User: How does this starting nanobody sit on its target, a bacterial arsenate reductase?

Target: MSTLTLYHNPRCSKSRQAMALLDDAGVAYQTRLYLKEPLSAAEIKTLIAQLEGPASALVRTKEADYAASGLSPDSNADAIAKALADYPKLLERPLLSDGKSARIGRPPEQILELI

Starting binder: QVQLVESGGGLVQPGGSLRLSCAASGFSSWRTRILAMGWFRQAPGQGLEAVAAIRLIRGSTYYADSVKGRFTISRDNSKNTLYLQMNSLRAEDTAVYYCAASRALKIIPGSGKVYWGQGTLVTVSS

Modelled complex:
């Protein structure tokens, strides 16, 4: 049985919409409040491996911390994982993982592909 | 709001075929995303019985044992239409057939997450 984890920011409307979609679908899931309990670089590398797409899709490039992170469009997955561990606000959300695959919920309903 | 309009019911002899259609509309917001659709039936004096269902994103199907091999559920995404092809019809298939659409992965009668059609009568008789 796979465990669903929603990486969630309650202040983000799309993250709240994703949570509502999971609740409406009637599936069990765990919530990770990644701004209060930041992900380690190892946890982020695991999510990068689960993502169908480039690691850069996990990075919010318009966030103020992007410049401080030193990331660029050419940054590799290791650099991205380290930066997201150091600057949790850069993590794109909502993000759903079933332990094998991950989906970014932009739009929120894309997370429904894992259920 | 989500609306379901059914058609295709009628009188048919045993061994015959019918195809039911259910036109779905009203997907005006992300909150009204439908995850499953299906067909239920109610024979005179009986409770509501699940007949067939389909998960819209992944396409997996469910059939009641009594209809397996005879009925096929399908949909046309471009037209938002659900179908039930009913072959080798028997007298015990006589019922009012209802289309259902659910925001949950399971279609649970009585849930606030389920939308219902008006029903269409299928009569299988000589």
């Amino acid at each position: 049985m796979s465990t669903l984890t929603l990486y969630h920011n309650p202040r983000c409307s799309k993250s709240r919409q994703a949570m509502a979609l999971l609740d409406d679908a009637g599936v069990a899931y765990q919530t990770r409040l990644y701004l209060k309990e930041p992900l380690s670089a190892a946890e982020i590398k695991t999510l990068i491996a689960q993502l169908e797409g480039p690691a850069s899709a996990l990075v919010r490039t318009k966030e103020a911390d992007y410049a401080a992170s030193g990331l660029s469009p050419d940054s590799n997955a290791d650099a991205i994982a380290k930066a997201l561990a150091d600057y949790p606000k850069l993590l794109e959300r909502p993000l759903l993982s079933d332990g094998k695959s991950a989906r970014i919920g932009r739009p929120p309903e894309q997370i429904l592909e894992l259920i | 709001q989500v609306q379901l309009v059914e058609s295709g019911g009628g009188l048919v002899q045993p061994g015959g075929s019918l195809r039911l259609s259910c036109a779905a509309s009203g997907f005006s917001s992300w909150r009204t995303r439908i995850l499953a659709m299906g067909w239920f039936r109610q024979a005179p004096g009986q409770g509501l019985e699940a007949v067939a269902a389909i998960r819209l994103i992944r396409g997996s199907t469910y059939y009641a044992d009594s209809v397996k091999g005879r009925f096929t559920i399908s949909r046309d995404n471009s037209k938002n239409t659900l179908y039930l092809q009913m072959n080798s019809l028997r007298a015990e298939d006589t019922a009012v057939y209802y289309c259902a659409a659910s925001r949950a992965l399971k279609i649970i009668p009585g849930s606030g997450k389920v939308y219902w059609g008006q029903g269409t009568l299928v009569t299988v008789s000589s």

Reply: All structures and binding outcomes here are computed predictions, not measurements. Numbering runs sequentially along each chain, with no antibody scheme.

The binder covers a mostly helical patch. In CDR1, W30 lies against target Q17, A20 and L21, R33 against target E109 and L112, and L35 against target A25. In CDR2, I57 touches target L112, and R58 hydrogen-bonds to the backbone of target E113. In CDR3, R103 forms a salt bridge with target D24, while K113 hydrogen-bonds to the target backbone at D23 and D24. Binder L105 shares a backbone hydrogen bond with target A25 and rests on target V27 and I115.

User: Each round mutates the best binder so far, the parent sequence. What is the verdict on R31N with R103Y?

Reply: Detrimental, by prediction. R31 only grazes target A20 and D24, but R103 pairs with that aspartate's charge, which tyrosine cannot do. The variant has no reliable placement, so this explanation is an inference.

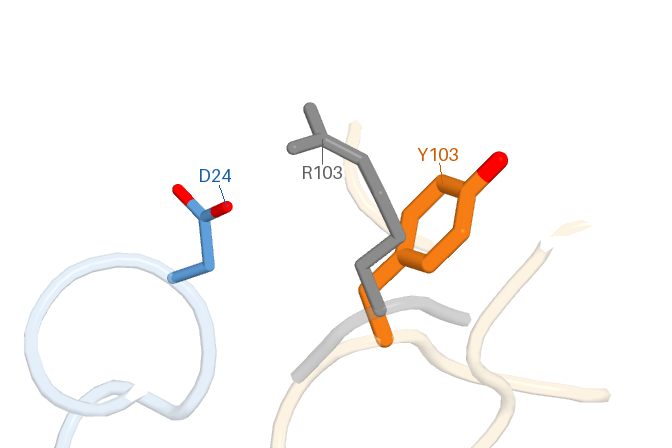
R103Y beside target D24, with the old side chain gray, the new one orange and target residues blue. Throughout, dashed lines are the polar contacts of just the one model drawn; some don't hold up in repeat predictions, and the text doesn't count them.

User: Is binding impaired by R31K with R103L?

Reply: Yes, predicted binding is impaired. Lysine keeps the charge at 31, while leucine removes it at 103. No clear pose emerges, and the salt bridge is again a plausible loss.

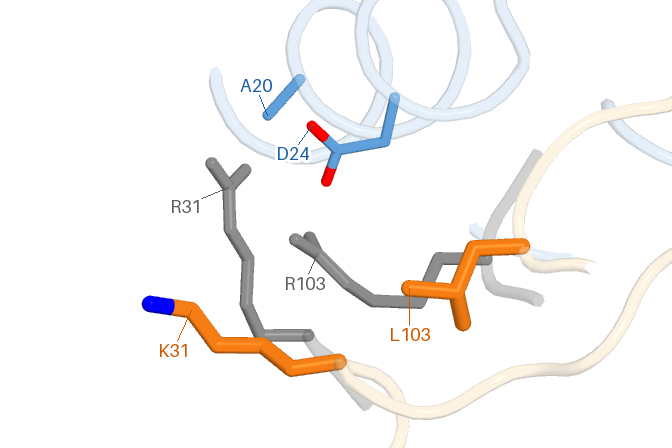
R103L and R31K near target A20 and D24.

User: Predict the consequence of L35V with R103N for target engagement.

Reply: Probably weaker engagement. Valine shortens the side chain touching target A25, and asparagine offers target D24 no charge. With the pose uncertain, either could be responsible.

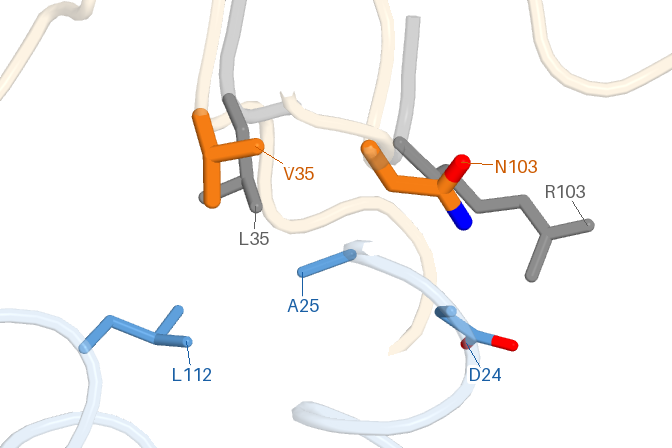
R103N and L35V with target D24, A25 and L112.

User: Does R58G with R103K make the association less stable?

Reply: Yes, it is expected to be less stable, with no dependable pose. Lysine stays positive, but glycine removes the side chain that bonds to the backbone of target E113 and may make CDR2 floppier.

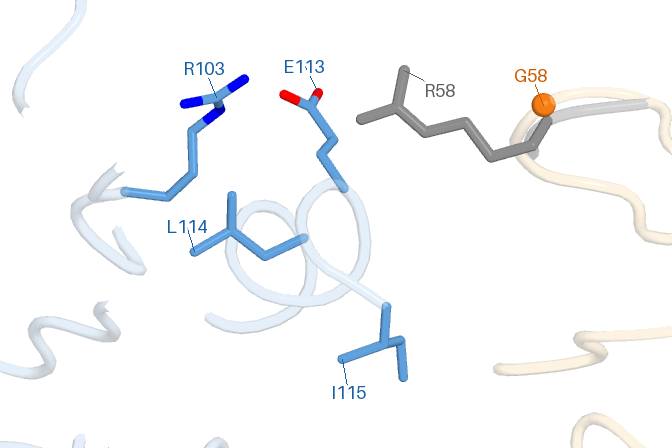
R58G overlaid on the parent's pose, with the target's R103, E113, L114 and I115.

User: In the model, does W30Y with I57L tighten or loosen the complex?

Reply: It loosens the modelled complex. Tyrosine may cover target Q17, A20 and L21 less fully, and leucine changes the shape meeting target L112. The new contacts are unresolved.

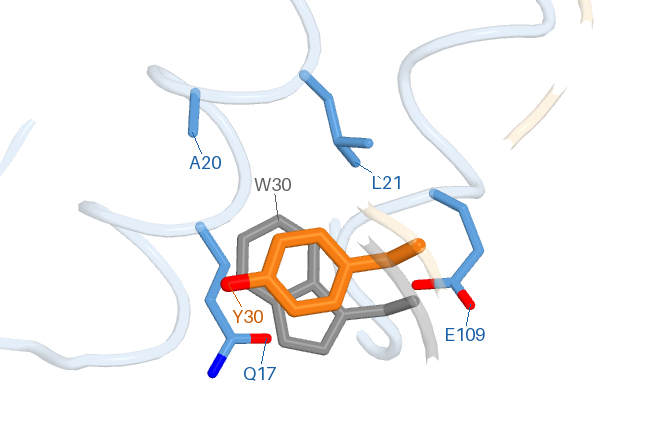
W30Y with target Q17, A20, L21 and E109.

User: Verdict on R31L with R103Y?

Reply: Predicted to be detrimental. Both arginines near target D24 become uncharged, which plausibly removes attraction to the acid, though the binder's position is unclear.

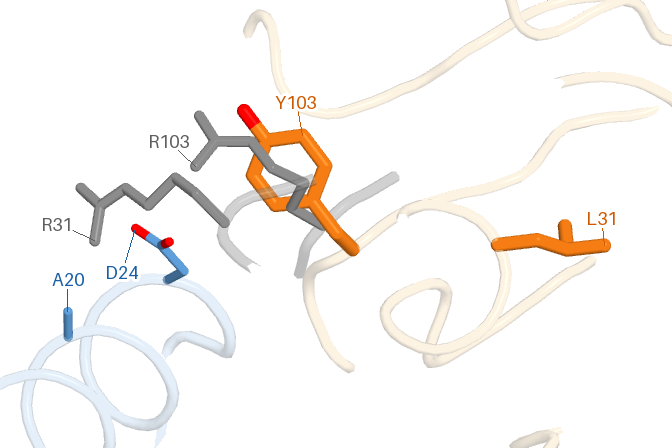
R103Y and R31L near target A20 and D24.

User: Is binding impaired by W30N with L35F?

Reply: Yes, the prediction has it impaired, without a settled pose. Asparagine gives up tryptophan's broad face against the target helix, and phenylalanine may crowd target A25.

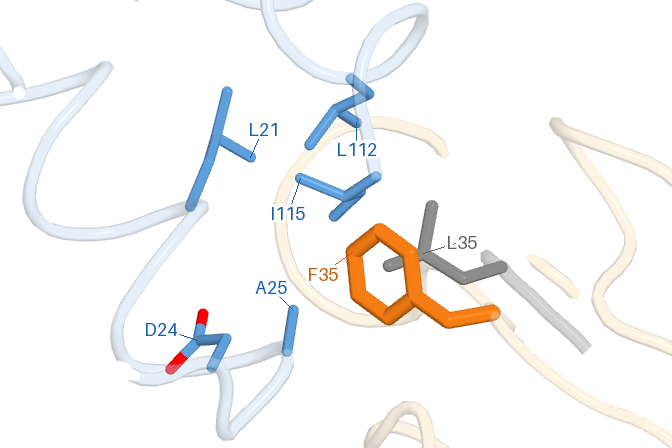
L35F with target L21, D24, A25, L112 and I115.

User: What do you predict for engagement with R58S and L105F?

Reply: Probably weaker engagement. Serine may fall short of the backbone of target E113, and a rigid ring may fit target V27 and I115 less well than leucine. No trustworthy pose confirms either idea.

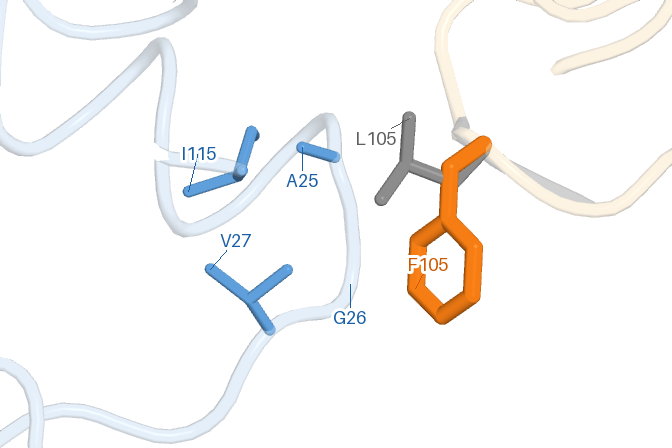
L105F overlaid on the parent's pose, with target A25, G26, V27 and I115.

User: Does L35Y with R58S destabilize the association?

Reply: Yes, the computed association is less stable, and its geometry is uncertain. Tyrosine adds bulk and a hydroxyl where leucine meets target A25, while serine lacks arginine's reach to the target backbone. The starting design is still the parent sequence.

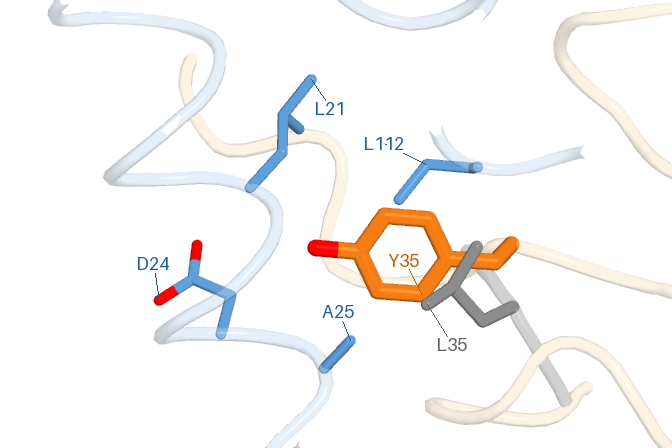
L35Y with target L21, D24, A25 and L112.

User: Does S29G with L35I tighten or loosen the complex?

Reply: It tightens the modelled complex, and both mutations enter the parent sequence. Position 29 has no steady target contact before or after, and I35 touches target A25 as leucine does. Elsewhere, binder R103 gains packing against target D24, while binder L105 loses target I115. These shifts do not show which mutation helps.

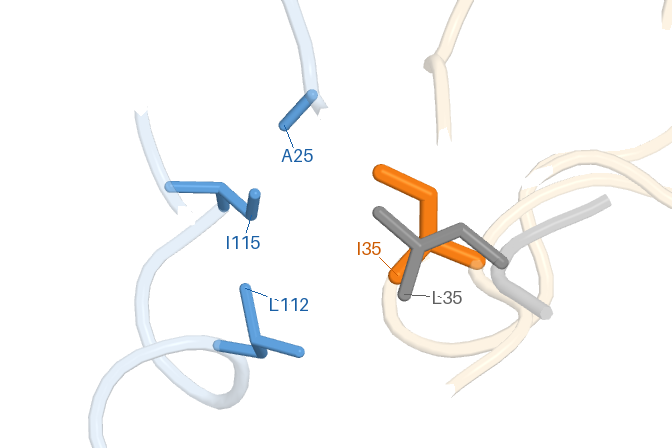
L35I with target A25, L112 and I115.

User: Verdict on W30Q with I57N?

Reply: Strongly detrimental in the prediction. In the parent sequence, W30 covers target Q17, A20 and L21, and I57 meets target L112 and E113. Polar amides probably suit those leucines poorly, though the variant cannot be placed reliably.

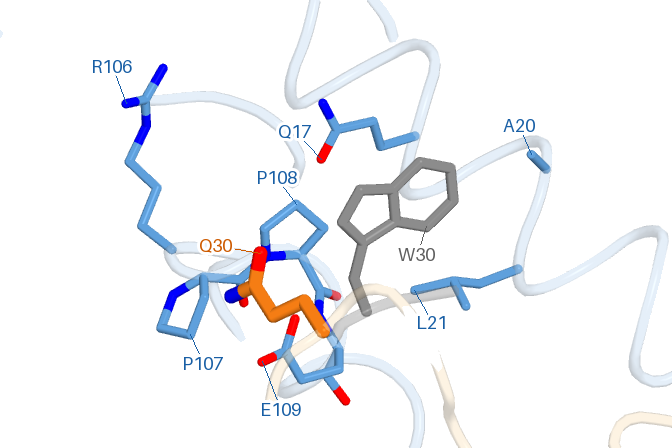
W30Q overlaid on the parent's pose, with target residues including Q17, A20, L21 and E109.

User: Is binding impaired by W30Y with I57L on this parent sequence?

Reply: Yes, predicted binding is impaired again, with no definite pose. The residues stay aromatic and aliphatic respectively, so exact size or shape may matter against target L21, L112 or both.

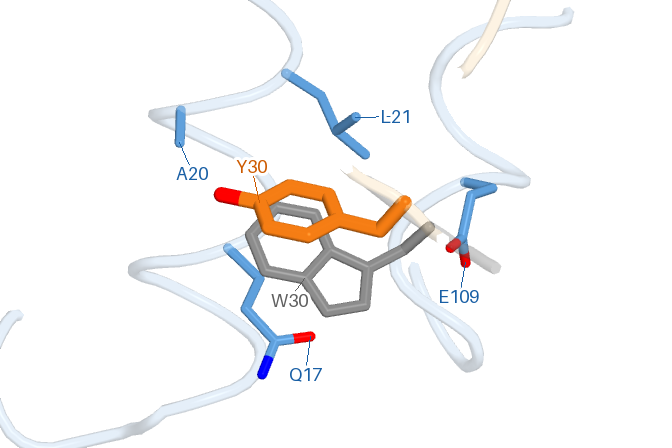
W30Y beside target Q17, A20, L21 and E109.

User: Predict the consequence of W30K with K113R for engagement.

Reply: Probably much weaker engagement. Lysine replaces the ring over target L21 with a flexible, charged chain. Arginine could also disturb binder K113's hydrogen bond to the backbone of target D24. No credible pose is available, and the effects cannot be separated.

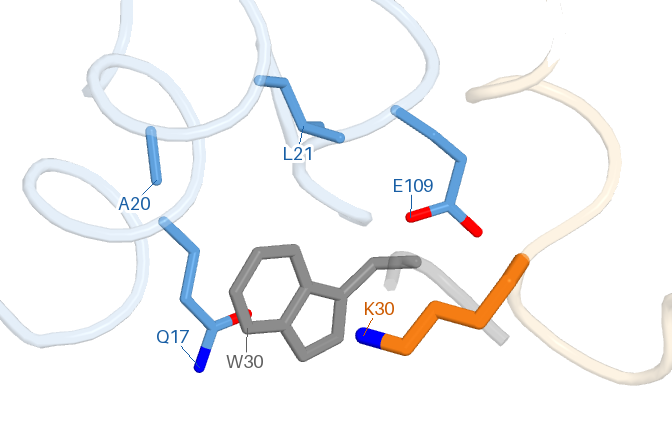
W30K overlaid on the parent's pose, with target Q17, A20, L21 and E109.

User: Does R58N alone make the association less stable?

Reply: Yes, far less stable by prediction. In the parent sequence, R58 now bonds to the backbone of target L114 and lies against target I115. Asparagine leaves the pose unresolved, probably because it lacks the length and charge to hold the target's C-terminal end.

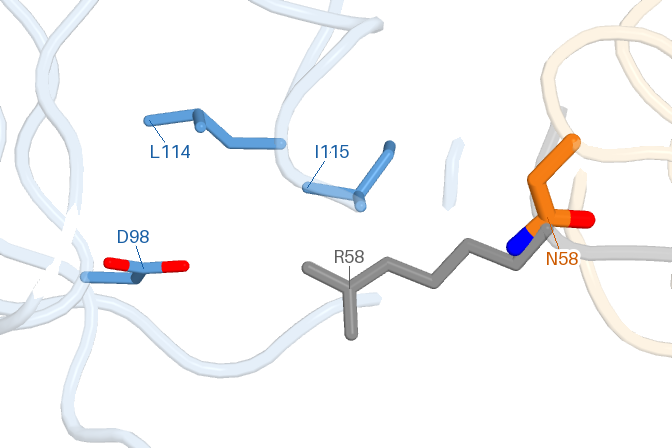
R58N with target D98, L114 and I115.

User: In the model, does R33K with R103K tighten or loosen the complex?

Reply: It tightens the predicted complex, so both are carried forward. K33 loses arginine's salt bridge with target E109, but still touches target E109 and L112 and adds target L21. K103 keeps both the packing and the salt bridge with target D24. Lysine is thus tolerated at 103, suggesting that R58G is the liability in their earlier pairing.

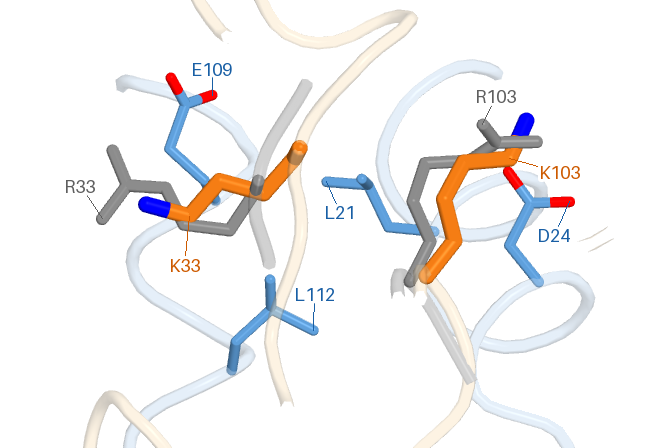
R33K and R103K with target L21, D24, E109 and L112.

User: Verdict on I35L?

Reply: Detrimental in the model, so I35 stays. Both isomers touch target A25. With leucine, binder R31 gains a salt bridge to target D24, while binder I57 loses contact with target E113. Isoleucine's branching near the backbone may position the loops better, but the local contacts do not explain the preference.

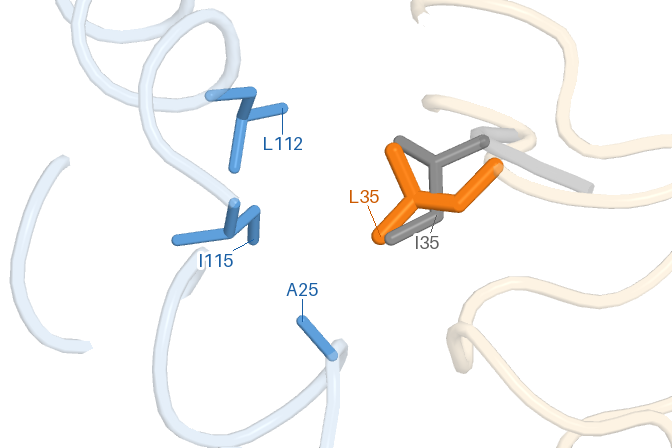
I35L with target A25, L112 and I115.

User: Is binding impaired by K33Y?

Reply: Not at all; predicted binding is enhanced, and Y33 joins the parent sequence. It keeps target E109 and L112 but loses target L21. No added contact at 33 explains the gain, though a ring may offer a flatter, stiffer packing surface than lysine.

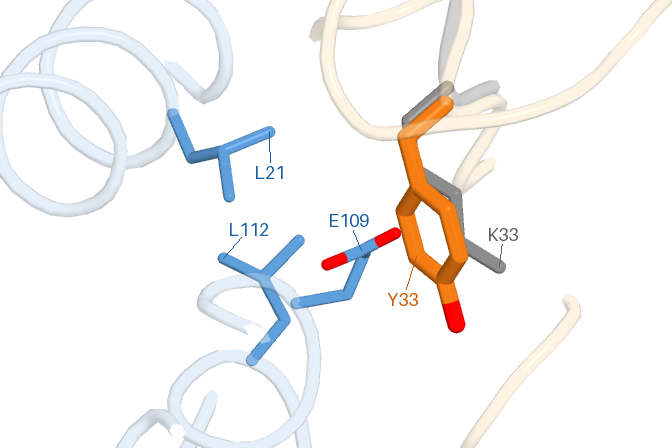
K33Y with target L21, E109 and L112.

User: Which design is best overall?

Reply: The one carrying S29G, R33Y, L35I and R103K relative to the start. It is predicted to be far better than the starting design, with a confidently modelled interface.

Its sequence: QVQLVESGGGLVQPGGSLRLSCAASGFSGWRTYIIAMGWFRQAPGQGLEAVAAIRLIRGSTYYADSVKGRFTISRDNSKNTLYLQMNSLRAEDTAVYYCAASKALKIIPGSGKVYWGQGTLVTVSS

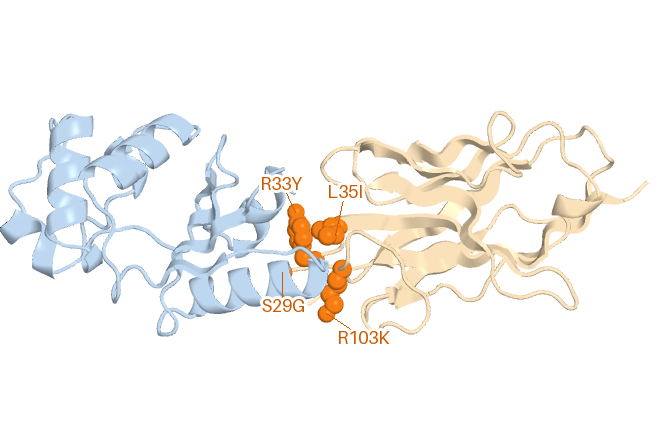
The whole final complex, with the target pale blue, the binder pale orange and side chains that differ from the start as orange spheres.

User: What does this target want from a binder?

Reply: The predictions favor hydrophobic packing flanked by positive charges. Single mutations support arginine at 58, finally bonded to the backbone of target E113, L114 and I115, isoleucine at 35 against target A25, and tyrosine at 33 against target E109 and L112.

Paired mutations suggest, less firmly, tryptophan at 30 over target Q17 and L21, and lysine or arginine at 103 for target D24. The best design also retains L105, bonded backbone to backbone with target A25, and K113, bonded to the target backbone at D23 and D24. G29's own contribution is unknown.

The predictions argue against short side chains at 58 and leucine at 35. From paired mutations alone, they also disfavor smaller or polar residues at 30, aromatic rings at 35, replacing I57, and removing the positive charge at 103.